The binder covers a surface of a bacterial glyoxalase-like domain-containing protein where helices lie beside proline-containing loops and strands. Nonpolar side chains line much of this surface, with charged ones alongside. The binder is a 68-residue minibinder. All structures and binding effects described here come from computation, not measurement.

Target sequence: MAITLNHTIVPARDKVASARFFADIFGLRYDGEVGPFAPVRVNDSLTLDFGDDDGGFEAHHYAFLVDDAEFDAIFARVRAAGLPFASSPHGGFDNQISRYGRDGRRVYFPDPNGHFLELMTRVD

Starting binder sequence: RNPDLSFATETVTIDGDSYYFIFDFKSGAARALKLAKRPKAINIDDASPPVRAAFERFVREMKAEAAQ

A model of the two together, with the target as the first chain:
């Protein structure tokens, strides 16, 4: 049995709005609050628990490995939503993706809390 | 505006700085981020008058759209 991250708390200024944003962009479901959280199930092993915080939290970075079809679908929604995006975590929002390695693609975009979300198609 | 999304966004550039606005149609919540090297949530009450005006226009337009 491998160690898997089963869930983690994502601090949010509005947990329900954050969960809806994440679910809509990633093509996932948001099915309502569970206790103090607004959960989004990312896959069979991971849930993100969005929780209200008064804004005293530092920005988080979440990187998601996706295949090319998932990248295309998610990035199409990023563009359709008019979200700003970046090719680099440090170079500002140039509205470009980055290509790396043989055929890897990577992109960064913000969530409503200023957390930096990343899609990547290759590990190397 | 994408009707399949529960939110709307706008990005504006004011005095050389980029800002990102987001509105959640169900709750009516709105947020503003300043885009620099990294995104940063801002308190709109502390923003310059033109940034605050742009945010207020965005929120007003999105509330009107939500009412349709």

At the start, binder residues 5 to 9 lie against the target's helices, around Phe21 and Ala81. Later strands and loops of the binder reach target Pro84, Phe93, Pro110 and Phe116. Each round makes one mutation in the best design so far.

## Round 1: K26Y

Binding to the target is examined for the K26Y variant, and the prediction is parity with the starting design. Lysine and tyrosine both rest against target Arg20 from this binder loop, so removing the positive charge brings no evident benefit. Lys26 stays.

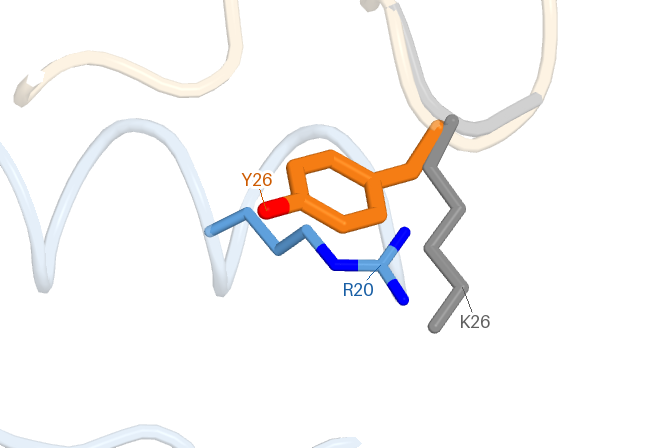
K26Y beside target Arg20, with the old side chain in gray, the new one in orange and target residues in blue. Here and below, any dashes link polar atoms that lie close in one sampled model; the text counts only contacts that most of the models share.

## Round 2: F7V

The computed effect of F7V is weaker binding. Phe7, on the binder's first strand, sits against target Phe21, Ile25 and Ala81. The variant cannot be placed reliably on the target, so its contacts are unknown, but valine is probably too short to cover this nonpolar patch. Phe7 is retained.

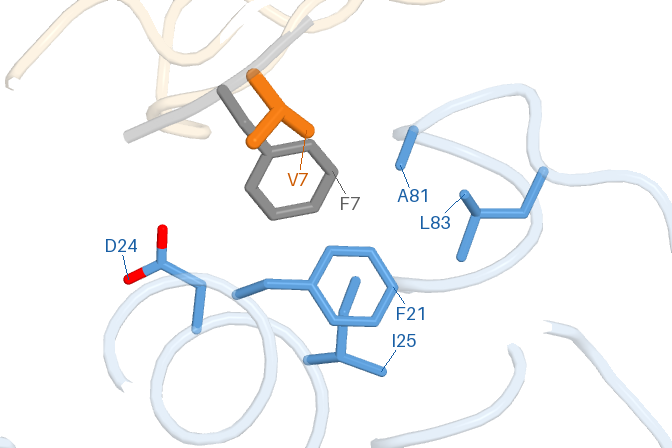
F7V with target Phe21, Ile25 and Ala81.

## Round 3: L5F

Modeled here is L5F, and it appears to enhance binding. Leucine in this binder loop touches target Asp24 and Ala81, whereas phenylalanine lies along Arg77, Ala80 and Ala81. The flat ring plausibly suits the surface formed by the small alanines and the arginine's hydrocarbon stem. L5F is carried forward.

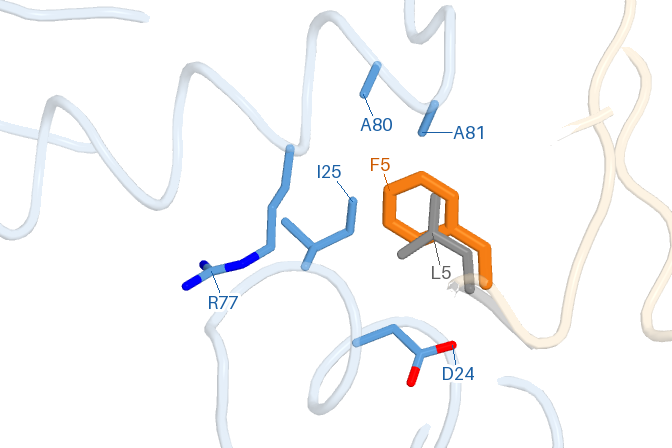
L5F with target Asp24, Arg77, Ala80 and Ala81.

## Round 4: R31F

For the R31F variant, the predicted result is a large gain in binding over the best design so far. Arg31, on the binder's third strand, hydrogen-bonds to the backbone of target Arg13 but brings two positive charges close together. Phenylalanine instead settles against target Asp14, Ala17 and Pro112. Relief of repulsion and new nonpolar contact probably both contribute.

Among other shifts, binder Lys37 gains a backbone hydrogen bond with target Gly92, while binder Ile22 loses contact with target Phe21. R31F is kept.

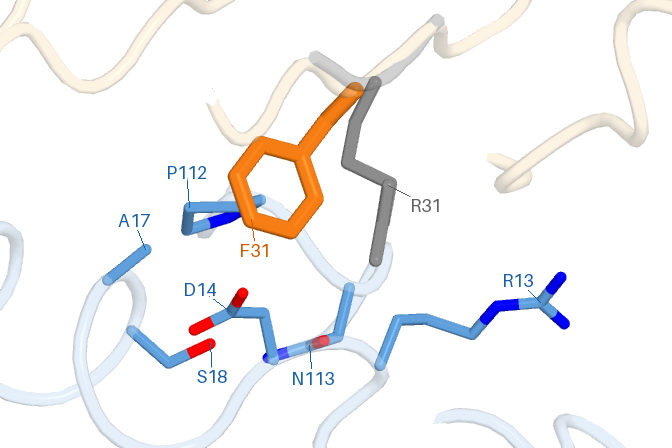
R31F with target Arg13, Asp14, Ala17 and Pro112.

## Round 5: Y20L

Computation gives tighter binding for Y20L. Tyr20, on the binder's second strand, meets target Leu83, Pro84 and Pro110, while leucine keeps only Pro84. Binder Phe7 also loses contact with target Leu83. The contacts do not explain the gain, though a smaller side chain with no hydroxyl to bury may fit more comfortably. Y20L joins L5F and R31F.

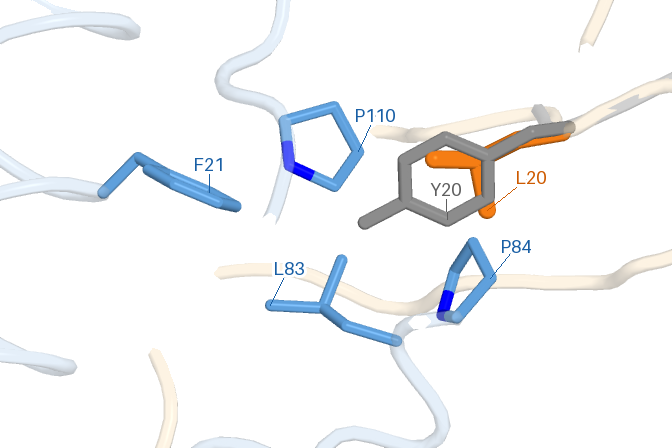
Y20L with target Leu83, Pro84 and Pro110.

## Round 6: R38K

When R38K is modeled, binding appears unaffected. Arg38, in a binder loop, rests on target Phe116 and hydrogen-bonds to the backbone of Pro89. Lysine only grazes target Pro89, His90 and Phe93, which suggests that the arginine's contacts add little. Arg38 remains.

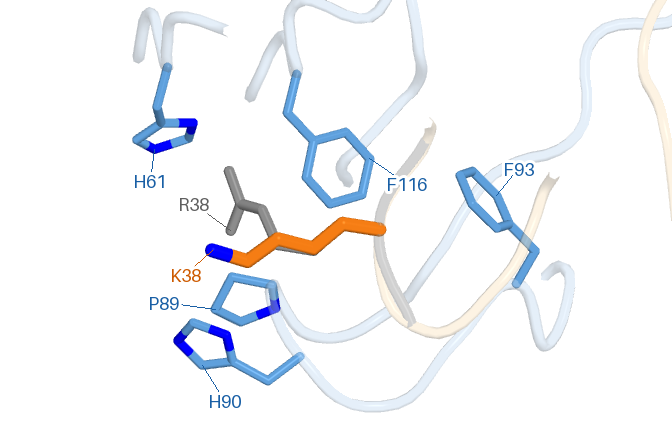
R38K with target Pro89, His90, Phe93 and Phe116.

## Round 7: R38E

Binding is examined for R38E, and it is predicted to match that of the best design so far. Glutamate keeps the contact with target Phe116 and trades the hydrogen bond to Pro89 for one to His90. The position seems to accept either charge, and the mutation is not adopted.

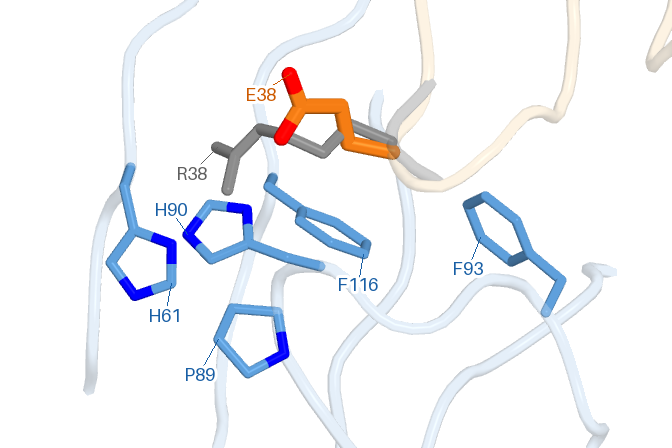
R38E with target Pro89, His90 and Phe116.

## Round 8: A36L

Computed binding is essentially unaltered by A36L. Alanine in this binder loop only skims target Gly92 and Phe93, and leucine does no more. The added nonpolar bulk apparently finds nothing to cover, and Ala36 stays.

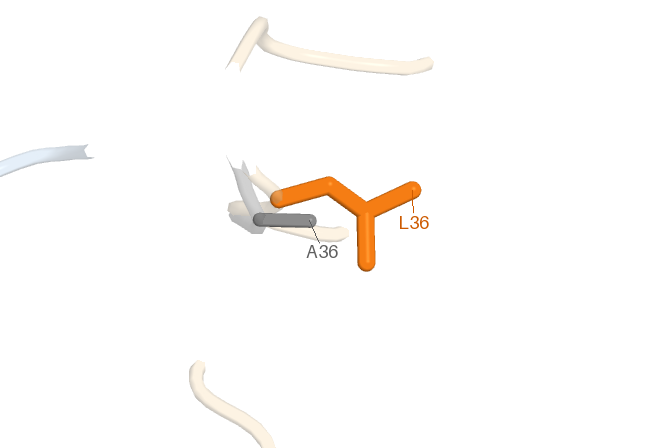
A36L, with no target residue near enough to be drawn.

## Round 9: S6A

Modeled next is S6A, which appears to leave binding unchanged. Alanine loses the serine's side-chain hydrogen bond to target Asp24 but preserves the backbone one, along with the contact with target Arg20. The hydroxyl may be dispensable, or a new contact between binder Phe5 and target Asp24 may compensate. Ser6 is retained.

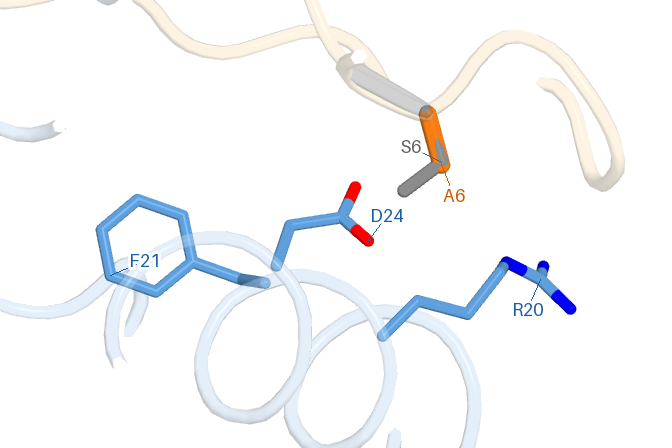
S6A with target Arg20, Phe21 and Asp24.

## Round 10: N2D

For the N2D variant, predicted binding is on a par with the best design so far. Near the binder's amino terminus, asparagine and aspartate alike scarcely reach target Ala80, so the new charge has no obvious partner. Asn2 remains.

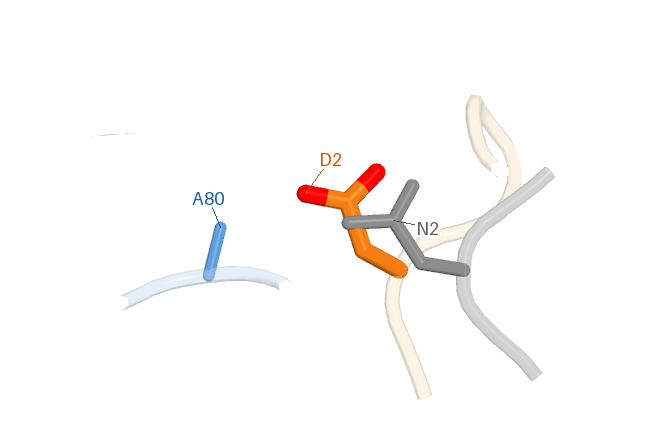
N2D near target Ala80.

## Round 11: A29V

The calculation for A29V shows about the same binding. On the binder's third strand, alanine and valine both lean on target Asp14, and the extra methyl groups reach no new residue. Ala29 stays.

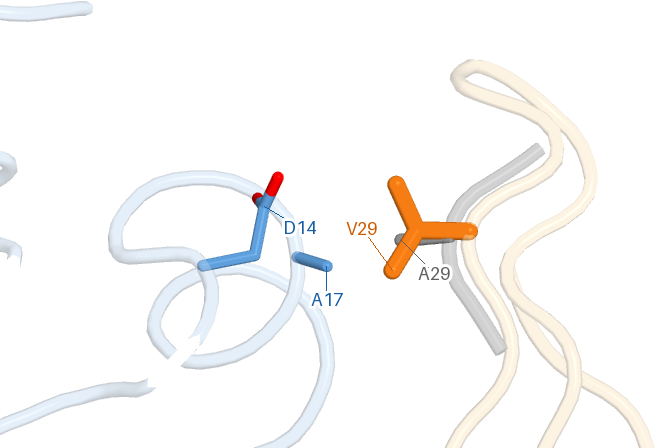
A29V with target Asp14 and Ala17.

## Round 12: F5E

In the model, F5E appears to impair binding. Glutamate keeps the contact with target Ala81 but gives up Arg77 and Ala80. Binder Ser6 also loses its contact with target Arg20, and new contacts from binder Thr9 and Ile42 do not make up the difference. As in round 3, the site seems to reward a broad nonpolar side chain, even with an arginine nearby. Phe5 is retained.

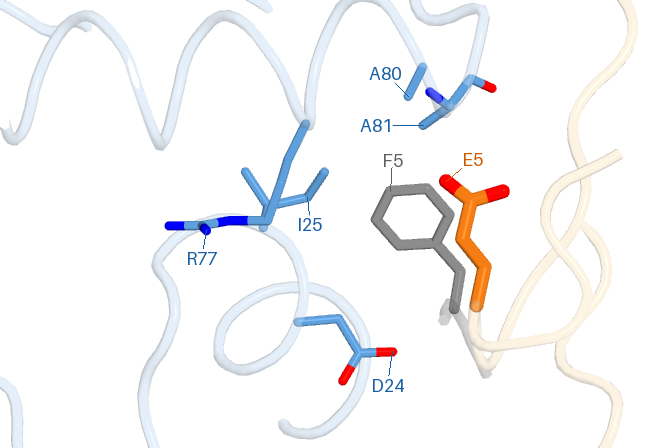
F5E with target Asp24, Arg77, Ala80 and Ala81.

## Round 13: S6T

Binding of the S6T variant is predicted to be level with that of the best design so far. Threonine preserves the serine's hydrogen bonds to target Asp24 and its contact with Arg20. It also rests against that aspartate, as binder Phe5 and Phe7 now do, without evident benefit. Ser6 stays.

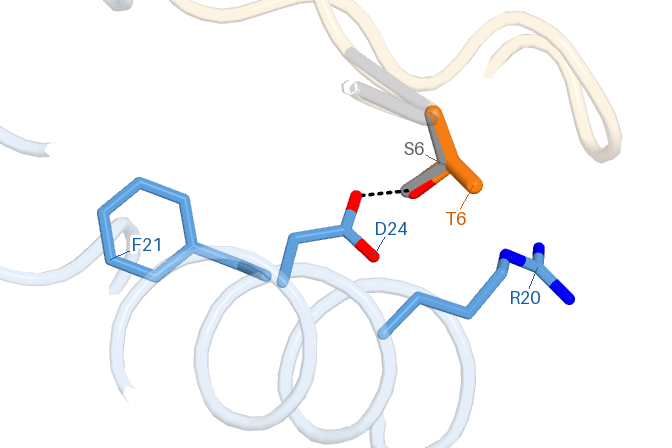
S6T with target Arg20, Phe21 and Asp24.

## Round 14: K37S

Computation finds binding unaltered for K37S. Serine in this binder loop still touches target His90, but the backbone hydrogen bond with Gly92 disappears. Neither that bond nor the lysine's charge seems essential. The mutation is not carried forward.

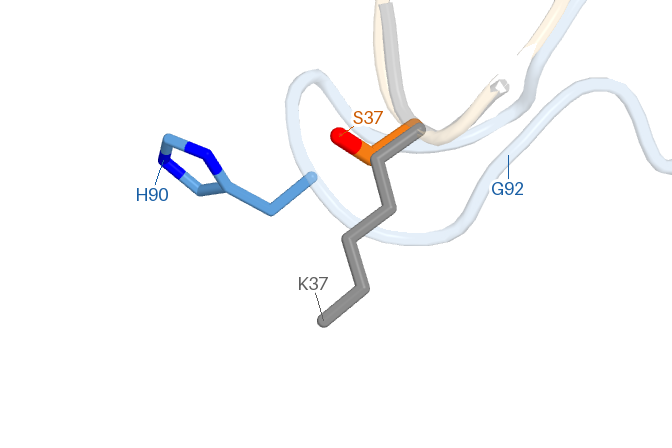
K37S with target His90 and Gly92.

## Round 15: D4G

Modeled in this round is D4G, and it appears to leave binding unaffected. Aspartate and glycine each make only glancing contact with target Asp24, consistent with a loop position at the margin of the interface. Binder Asp4 remains.

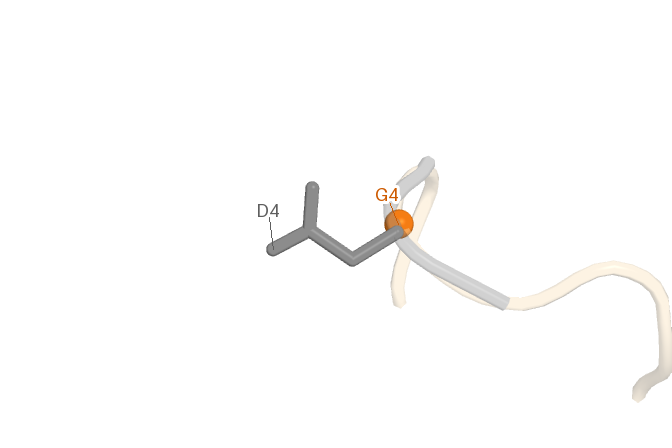
D4G, with no target residue close enough to be shown.

## Round 16: P39L

For the P39L variant, the predicted result is a large loss of binding relative to the best design so far. Pro39, on the binder's fourth strand, nestles among target Phe93, Pro110, Gly114 and Phe116. With leucine the binder docks differently, placing residue 39 by target Phe21, Asp24 and Ala81. The original arrangement probably depends on proline's compact ring, its rigid backbone or both. Pro39 is retained.

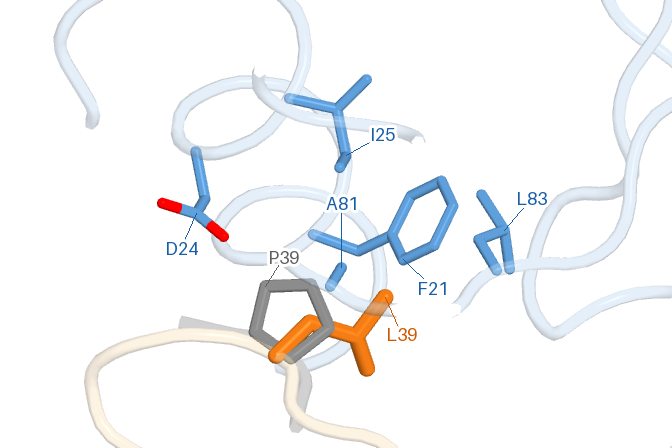
P39L with target Phe21, Asp24 and Ala81, the old binder superimposed on the new pose.

## Round 17: L33W

The computed effect of L33W is much weaker binding. Leu33, on the binder's third strand, touches target Pro110. Tryptophan instead spreads over target Arg13, Pro112, Asn113 and Gly114 and hydrogen-bonds to the Pro112 backbone, while binder Pro39 loses its own contact with Pro110. Despite its added contacts, the bulky ring may disturb the close fit around that target proline. Leu33 stays.

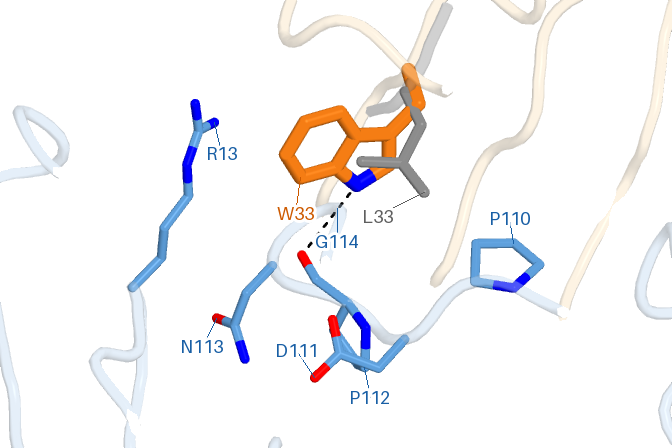
L33W with target Arg13, Pro110, Pro112, Asn113 and Gly114.

## What the target wants from a binder

The best design overall combines L5F, R31F and Y20L. It is predicted to bind far better than the starting design, and its interface is modeled with confidence.

Final binder sequence: RNPDFSFATETVTIDGDSYLFIFDFKSGAAFALKLAKRPKAINIDDASPPVRAAFERFVREMKAEAAQ

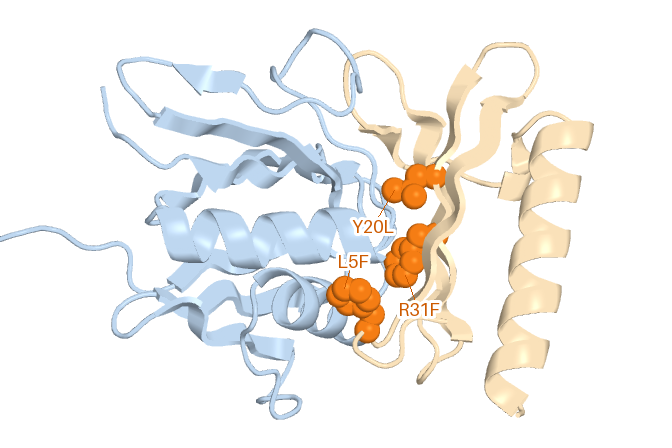
The final complex, with the target in pale blue, the binder in pale orange and the side chains changed by L5F, Y20L and R31F as orange spheres.

The predictions favor aromatic rings against the target's helices: binder Phe5 along Arg77, Ala80 and Ala81, and binder Phe7 on Phe21, Ile25 and Ala81. At binder position 31 they strongly prefer phenylalanine, against target Ala17 and Pro112, to an arginine beside target Arg13.

Around target Pro84 and Pro110 they favor more compact nonpolar side chains, namely leucine at binder positions 20 and 33 and proline at 39. Fit seems to matter more here than the extent of contact. The salt bridge from binder Asp24 to target Arg20 persists, as do the contacts of binder Thr9 and Leu35, but their importance is untested.

The substitutions tried at binder positions 2, 4, 6, 26, 29, 36, 37 and 38 make little predicted difference. What the predictions argue against is shrinking Phe7, putting a negative charge at position 5, enlarging Leu33 to tryptophan and replacing Pro39 with leucine.